Tuning a nanobody against HypA

The target is the hydrogenase maturation factor HypA from Azospirillum: MHELSLCERLLDLLQEESRRHAFRRVTRIRLAVGQFACVDPDALRFAFDVVRRDTLADGAAVDIVQPPGLVWCDDCACEREVPSRLACCPTCGGQRLSPRGGDDLTLVELEVV

The starting binder is a nanobody: QVQLQESGGGLVQAGGSLRLSCAASRSISDVIGTNWYRQPPGMQRELVATILSSGRTFYADSVKGRFTISRDRARNTVYLQMNSLKPEDTGVYYCNAWLDLPGPIEFKSYWGQGTQVTVSS

The predicted pose of the binder on its target:
């Protein structure tokens, strides 16, 4: 389950950040998982809850948001936000769309003590 | 960053086999994991198989026992061996890899362009 490996790496990086910035515990985490990343946010939350037990992130509030996918619409010659890879251009209905973003997992916010 | 190029798709009869390749533009030993997804006609992409940097593998229930993911680190290539193919395996197959980026915590997902697999009855 690839969500588990992402969560394990996230915790490793949080531990490194705690040493670098001298904090002891994490109280809030906000993750952005783009619509084009193909990561189920419920599966990600479940995996994170499992791997974070007895770590600096145990008990932290976890917030997961899913920004829309970003595409270039050839017919409109501009960027569009779409809710999925199956969507057509929301303006012209065209299907000539090229991905431009929304395929990342990013730590958007971190609160610590 | 990494560029991924899939190959090996095609038309095959039910019960047949195909081997997909995903060539990476740089070493794949540093990635968090490499995945194969497939997109059936008119549906969202679905995870098919995963190989982690450790070599541990995971499979969707629908392909377990029929598909095998593997890698060749010397060739920077990940493979999907697909046996006992069924018509429901039809779709565009995408290679996907996750890397962590330097700086703030950010994991970047990289995708190939896809290769079509069509399984006829």
């Amino acid at each position: 389950m690839h969500e588990l490996s992402l969560c394990e790496r996230l915790l490793d990086l949080l531990q490194e950040e705690s040493r670098r910035h001298a904090f002891r515990r994490v109280t809030r985490i906000r993750l952005a998982v783009g619509q084009f990343a193909c990561v189920d946010p419920d599966a990600l939350r479940f995996a994170f809850d499992v791997v974070r037990r007895d770590t600096l992130a145990d008990g932290a509030a976890v917030d997961i948001v899913q920004p829309p996918g970003l595409v270039w619409c050839d017919d409109c010659a501009c960027e569009r936000e779409v809710p999925s890879r199956l969507a057509c251009c929301p303006t012209c209905g065209g299907q000539r769309l090229s991905p431009r973003g929304g395929d990342d997992l990013t730590l958007v916010e971190l609160e610590v003590v | 960053q990494v560029q991924l190029q899939e190959s090996g798709g095609g038309l095959v009869q039910a019960g047949g086999s195909l081997r997909l390749s995903c060539a990476a533009s740089r070493s794949i030993s540093d990635v968090i994991g490499t995945n194969w997804y497939r997109q059936p006609p008119g549906m969202q992409r679905e995870l098919v198989a995963t190989i982690l940097s450790s070599g541990r593998t995971f499979y969707a229930d629908s392909v377990k026992g029929r598909f095998t993911i593997s890698r060749d680190r010397a060739r920077n290539t990940v493979y999907l061996q697909m046996n006992s193919l069924k018509p429901e395996d039809t779709g565009v197959y995408y290679c996907n890899a996750w890397l962590d980026l330097p700086g703030p915590i950010e994991f970047k997902s990289y995708w190939g362009q896809g290769t079509q697999v069509t399984v006829s009855s």

The site includes HypA's N-terminal helix, with His2, Ser5, Arg9 and several leucines, a patch around Cys38, and the stretch from Asp103 to Leu107, whose backbone pairs with the binder's CDR3 loop. Numbering is sequential along each chain and follows no antibody scheme. Every structure and outcome here is computed rather than measured.

Each mutant is made from the working design, the best so far, and compared with it. Mutated residues always belong to the binder, and the residues they touch belong to HypA.

1. Ile32 in CDR1 rests on Ser5, Leu6 and Arg9, while Ile105 in CDR3 lies against Leu10, Leu13, Leu14 and Leu107. Is predicted binding worse or better with Ile32 to Leu and Ile105 to Glu? Result: Far worse, with no reliable binding pose. A charge among leucines is probably costly, though Leu32 may share the blame.

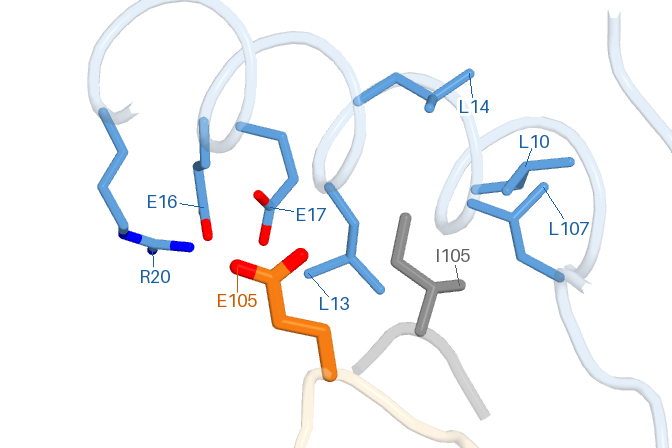
Ile105 to Glu, overlaid on the earlier pose near HypA's Leu10, Leu13, Leu14 and Leu107, with the old side chain gray, the new orange and target residues blue. Dashes in these pictures mark polar contacts in a single prediction; the text counts only contacts that most of the models share.

2. Gly33 in CDR1 has no steady contact, and Thr50 in CDR2 only grazes His2. Before you order Gly33 to Asn with Thr50 to Ser, would you expect them to hurt binding? Result: No, they are predicted to help, and this becomes the working design. Asn33 hydrogen-bonds to Ser5 and the His2 backbone, while Ser50 stays marginal. The new bonds are a plausible cause, although neither mutation is tested alone.

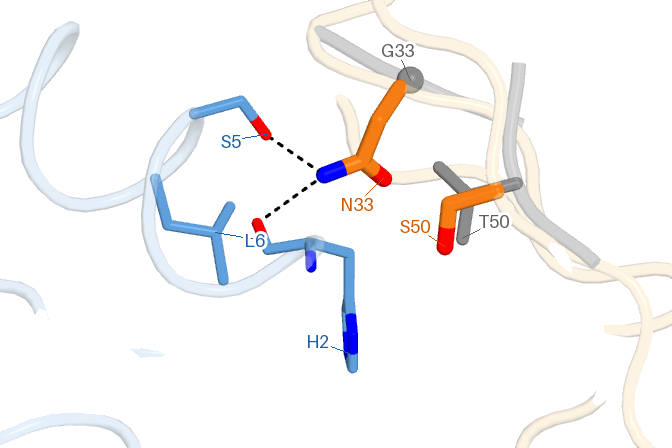
Gly33 to Asn and Thr50 to Ser beside HypA's His2, Ser5 and Leu6.

3. Asn35 in CDR1 touches His2, and Phe58 in CDR2 touches Met1. Do Asn35 to Leu and Phe58 to Ile strengthen the binder's hold? Result: No, predicted binding weakens. Both keep their partners, though the binder's Arg45 loses contact with HypA's Cys38. The contacts offer no clear explanation.

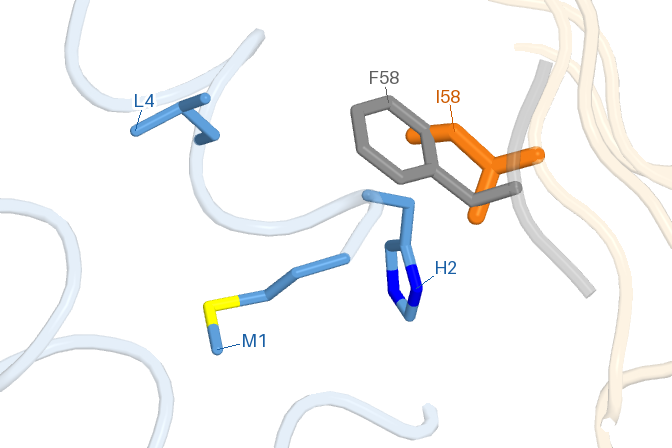
Phe58 to Ile beside HypA's Met1, His2 and Leu4.

4. Leu52 in CDR2 touches Ser5, and Phe107 in CDR3 nestles among Leu6, Arg9, Leu10, Leu13 and Leu105. Are Leu52 to Ile and Phe107 to Ala likely to hurt the interaction? Result: Yes, the predicted loss is large. Ile52 still meets Ser5, but Ala107 keeps only the backbone hydrogen bond to Leu105. Removing the ring probably leaves a hydrophobic pocket empty.

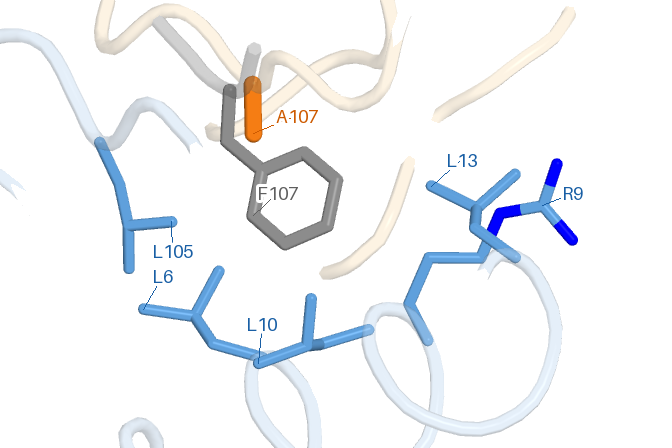
Phe107 to Ala among HypA's Leu6, Arg9, Leu10, Leu13 and Leu105.

5. Asn35 leans on His2, which Ser50 just brushes. Is the mutant with Asn35 to Arg and Ser50 to Arg worse at binding than the working design? Result: Yes, it is predicted to be far worse. No dependable pose emerges, perhaps because two long, positive side chains crowd His2 and repel each other.

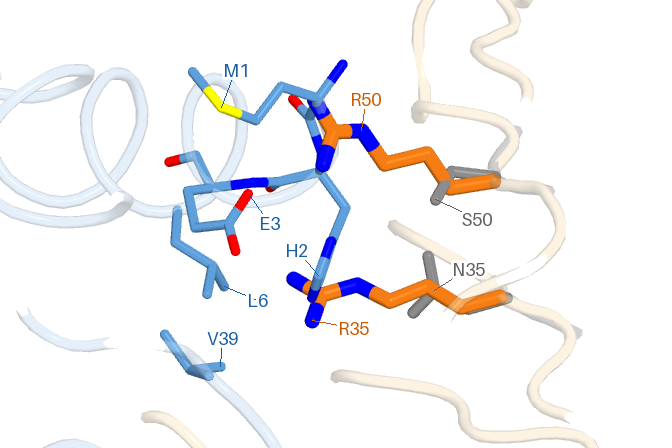
Asn35 to Arg and Ser50 to Arg, overlaid on the earlier pose near HypA's Met1, His2 and Glu3.

6. Asn35 touches His2, and Ser109 in CDR3 bonds to the Asp103 backbone through both its own backbone and its hydroxyl. If you introduce Asn35 to Gly and Ser109 to Ala, does binding go down? Result: No, predicted binding goes up, and both mutations are carried forward. Gly35 has no steady contact, Ala109 keeps only the backbone bond, and the binder's Tyr37 loses its bond to HypA's Cys38. These losses do not explain the gain.

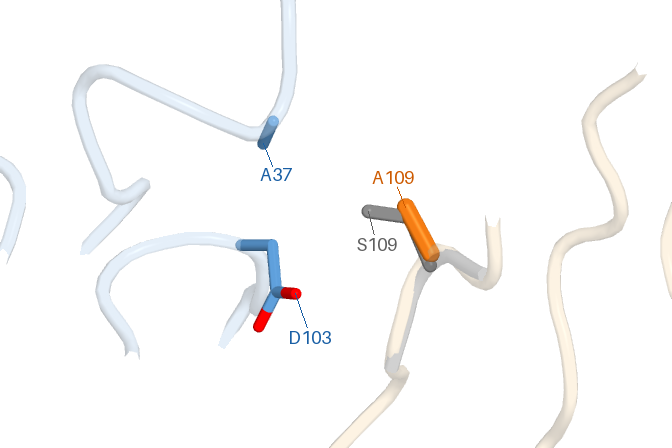
Ser109 to Ala beside HypA's Ala37 and Asp103.

7. Ile32 sits against Ser5, Leu6 and Arg9, and Phe107 fills the leucine-lined pocket. Is predicted binding worse or better with Ile32 to His and Phe107 to Tyr? Result: Far worse, and the binder cannot be placed reliably. Both mutations bring polar groups toward Leu6, where they may shed water without finding hydrogen-bond partners.

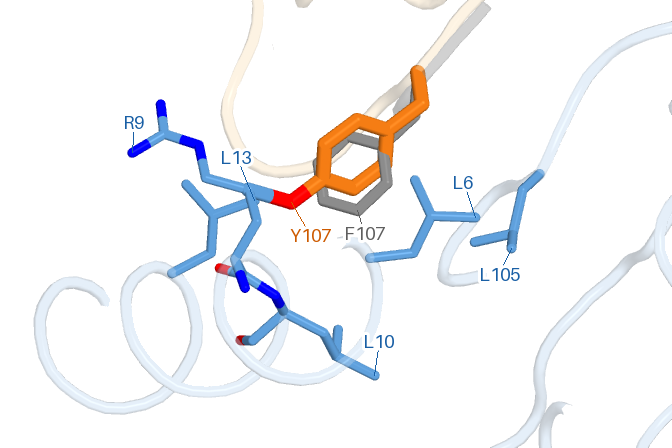
Phe107 to Tyr among HypA's Leu6, Arg9, Leu10, Leu13 and Leu105.

8. Ile105 touches Leu10, Leu13 and Leu107, sharing the first two with Phe107. Before you order Ile105 to Trp with Phe107 to Tyr, would you expect them to hurt binding? Result: Yes, predicted binding suffers greatly, leaving no trustworthy pose. The space between HypA's helix and strand may not accommodate the extra bulk, the hydroxyl, or both.

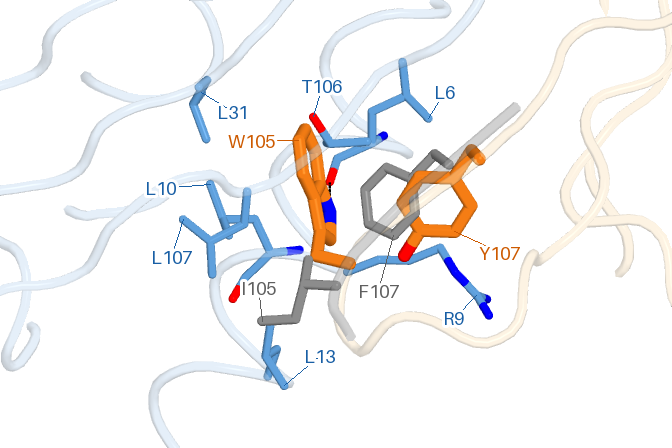
Ile105 to Trp and Phe107 to Tyr near HypA's Leu6, Leu10, Leu13 and Leu107.

9. Ile32 contacts Ser5, Leu6 and Arg9, and Ala109 pairs with the Asp103 backbone. Do Ile32 to Leu and Ala109 to Val strengthen the hold? Result: No, modelled binding gets weaker. Leu32 loses Ser5, although Val109 adds packing against Ala37 and Asp103, and the binder's Glu106 reaches HypA's Thr106. Shape at one or both positions may matter more than added contact.

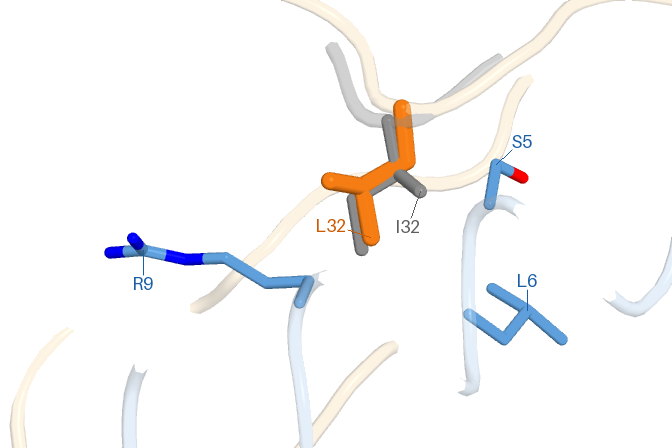
Ile32 to Leu beside HypA's Ser5, Leu6 and Arg9.

10. Phe107 spans the pocket from Leu6 to Leu13, and Ala109 bonds to Asp103. Are Phe107 to Ile and Ala109 to Ser likely to hurt the interaction? Result: Yes, they are predicted to hurt it badly. Ser109 regains its hydroxyl bond, but Ile107 misses Leu6 and Leu13, and neighboring contacts shift. Hydrophobic character without the ring's reach seems insufficient.

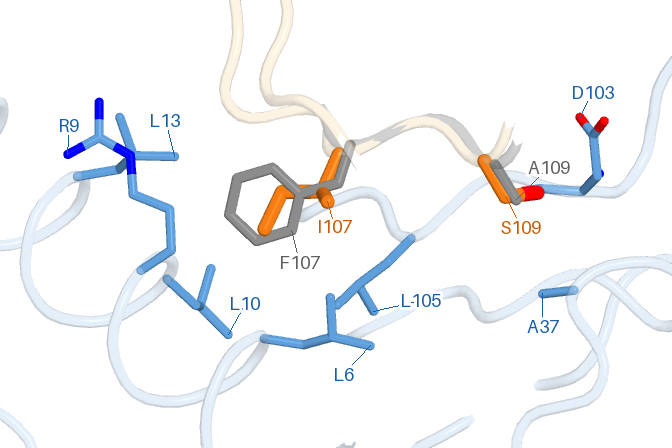
Phe107 to Ile and Ala109 to Ser near HypA's Leu6, Leu13, Asp103 and Leu105.

11. Asp100 in CDR3 forms a salt bridge with Arg9, which also borders Phe107's pocket. Is the mutant with Asp100 to Thr and Phe107 to Asn worse at binding than the working design? Result: Yes, far worse in the prediction, with no settled pose. Removing the charge and putting a small amide among leucines could each contribute.

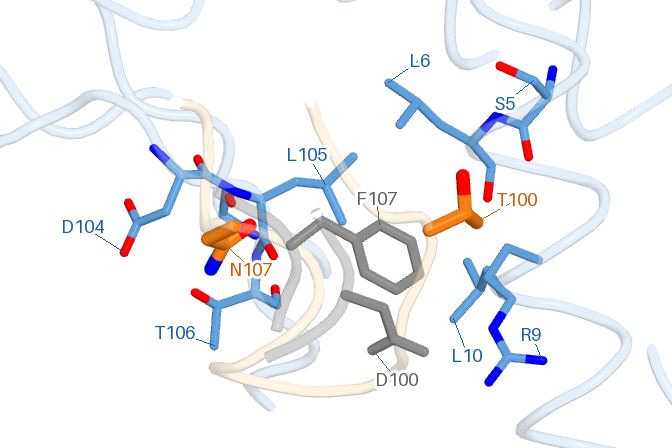
Asp100 to Thr and Phe107 to Asn, overlaid on the earlier pose near HypA's Leu6, Arg9, Leu10 and Leu105.

12. Leu52 rests on Ser5, and Asp100 pairs with Arg9. If you introduce Leu52 to Asn and Asp100 to Asn, does binding go down? Result: No, predicted binding holds about steady, and the working design stays as it is. Asn52 hydrogen-bonds to Ser5 and Asn100 to Arg9. The binder's Asn33 lets go of HypA's Ser5, but its Arg56 engages Ser5 and Glu8, and its Ser50 bonds to His2. These new polar contacts may offset the lost salt bridge.

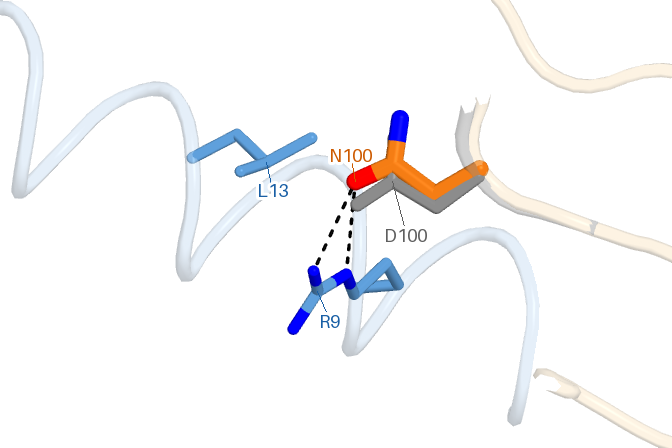
Asp100 to Asn beside HypA's Arg9 and Leu13.

13. Asn33 hydrogen-bonds to Ser5, and Asp100 balances the charge of Arg9. Do Asn33 to Ser and Asp100 to Val strengthen the hold? Result: No, predicted binding gets much weaker. Ser33 merely grazes His2, and Val100 lies against Arg9 without bonding to it. Two polar links vanish without replacement, which probably accounts for the drop.

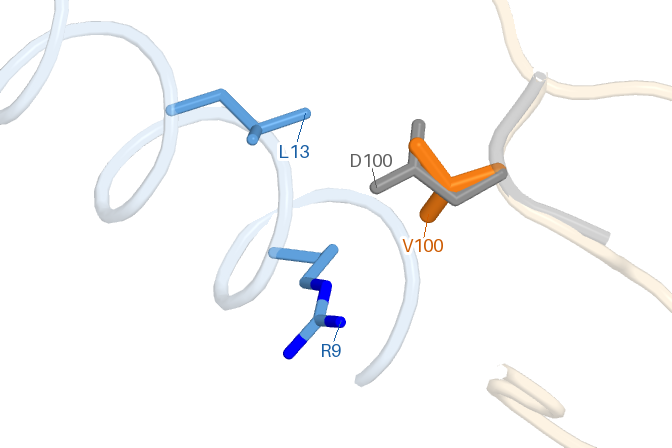
Asp100 to Val beside HypA's Arg9 and Leu13.

14. Leu52 touches Ser5, and Glu106 in CDR3 lies near the similarly charged Asp104. Are Leu52 to Ser and Glu106 to Gln likely to hurt the interaction? Result: No, they are predicted to help, and both join the working design. Gln106 hydrogen-bonds to Asp104 and touches Thr106. Ser52 hardly meets Ser5, and the binder's Ile105 loses HypA's Leu10, while its Arg56 gains a salt bridge with Glu8. Relief of repulsion and the new bridge may both contribute.

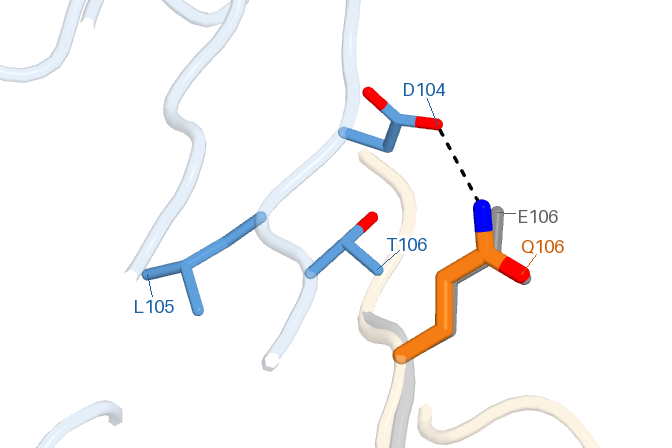
Glu106 to Gln beside HypA's Asp104, Leu105 and Thr106.

15. Ile32 lies on Ser5, Leu6 and Arg9, and Ala109 holds the Asp103 backbone. Is predicted binding worse or better with Ile32 to Arg and Ala109 to Thr? Result: Far worse, with no reliable pose. Arg32 would bring a positive charge toward Arg9, and branched Thr109 may fit poorly.

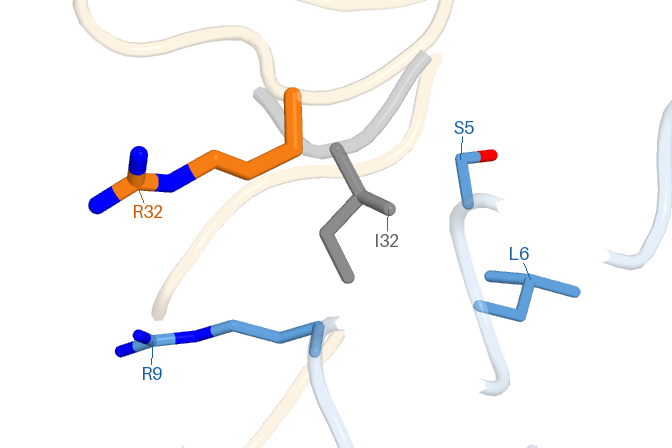
Ile32 to Arg, overlaid on the earlier pose near HypA's Ser5, Leu6 and Arg9.

16. Trp98 in CDR3 contacts Leu6, Ala37, Val39, Asp104 and Leu105, and Ile32 also touches Leu6. Before you order Ile32 to Leu with Trp98 to Lys, would you expect them to hurt binding? Result: Yes, predicted binding suffers severely, and the pose is uncertain. A slender, charged lysine probably cannot replace a broad ring on this largely nonpolar surface, though Leu32 may also cost something.

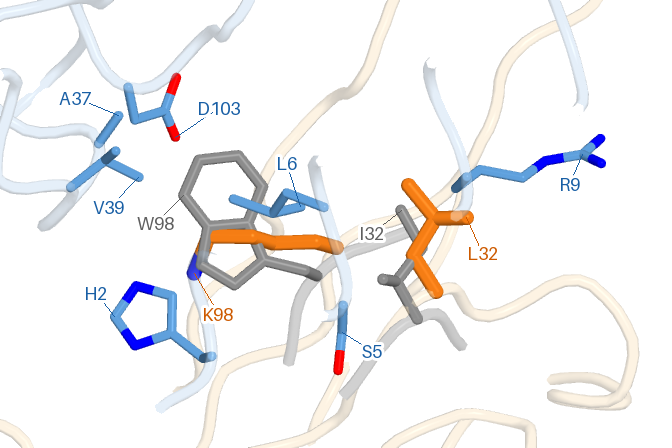
Trp98 to Lys and Ile32 to Leu near HypA's Leu6, Arg9, Ala37 and Val39.

17. Ile105 touches Leu13 and Leu107, and Ala109 pairs with Asp103. Do Ile105 to Leu and Ala109 to Gly strengthen the hold? Result: No, computed binding gets weaker. Both positions keep their contacts. The binder's Gln106 loses its bond to HypA's Asp104, while its Tyr37 and Ser50 gain bonds to Cys38 and His2, respectively. Leucine and glycine favor strands less than the residues they replace, which may loosen this stretch of CDR3.

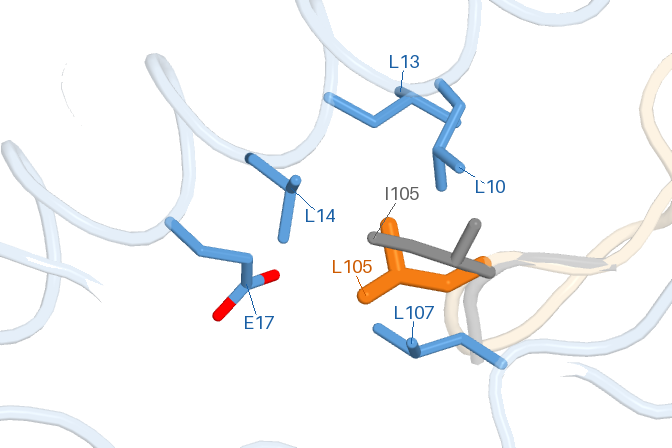
Ile105 to Leu near HypA's Leu10, Leu13, Leu14 and Leu107.

The best design overall is mutant 14, predicted to bind far better than the start. It carries Gly33 to Asn, Asn35 to Gly, Thr50 to Ser, Leu52 to Ser, Glu106 to Gln and Ser109 to Ala: QVQLQESGGGLVQAGGSLRLSCAASRSISDVINTGWYRQPPGMQRELVASISSSGRTFYADSVKGRFTISRDRARNTVYLQMNSLKPEDTGVYYCNAWLDLPGPIQFKAYWGQGTQVTVSS

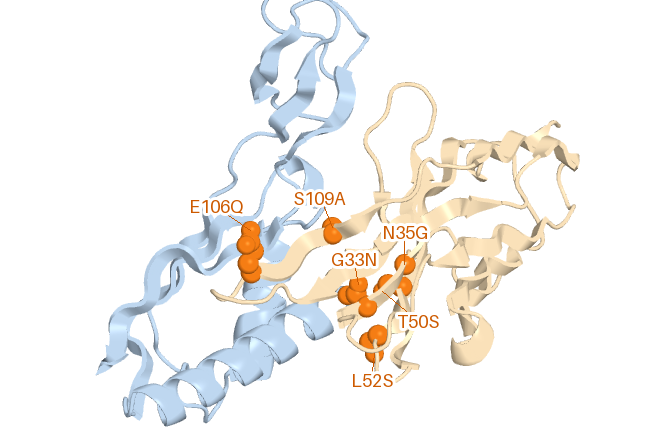
The final complex, with HypA pale blue, the binder pale orange and side chains that differ from the start as orange spheres.

What does HypA want from a binder? The predictions favor a CDR3 whose backbone at positions 105, 107 and 109 pairs with HypA's Leu107, Leu105 and Asp103. They also favor well-fitted hydrophobic side chains at the binder's Ile32, Trp98, Ile105 and Phe107. Every mutant that replaces Phe107 fares far worse, though the paired mutations make each single-position preference an inference.

Around this core, the predictions favor polar partners: the binder's Asn33 for HypA's Ser5, Arg56 for Glu8, neutral Gln106 for Asp104, and Asp100, or perhaps Asn, for Arg9. Small residues suit binder positions 35, 50 and 52, and alanine suits 109. The predictions argue against charges, polar groups or extra bulk in the hydrophobic core, paired arginines near HypA's His2, and removing polar links to its helix without supplying others.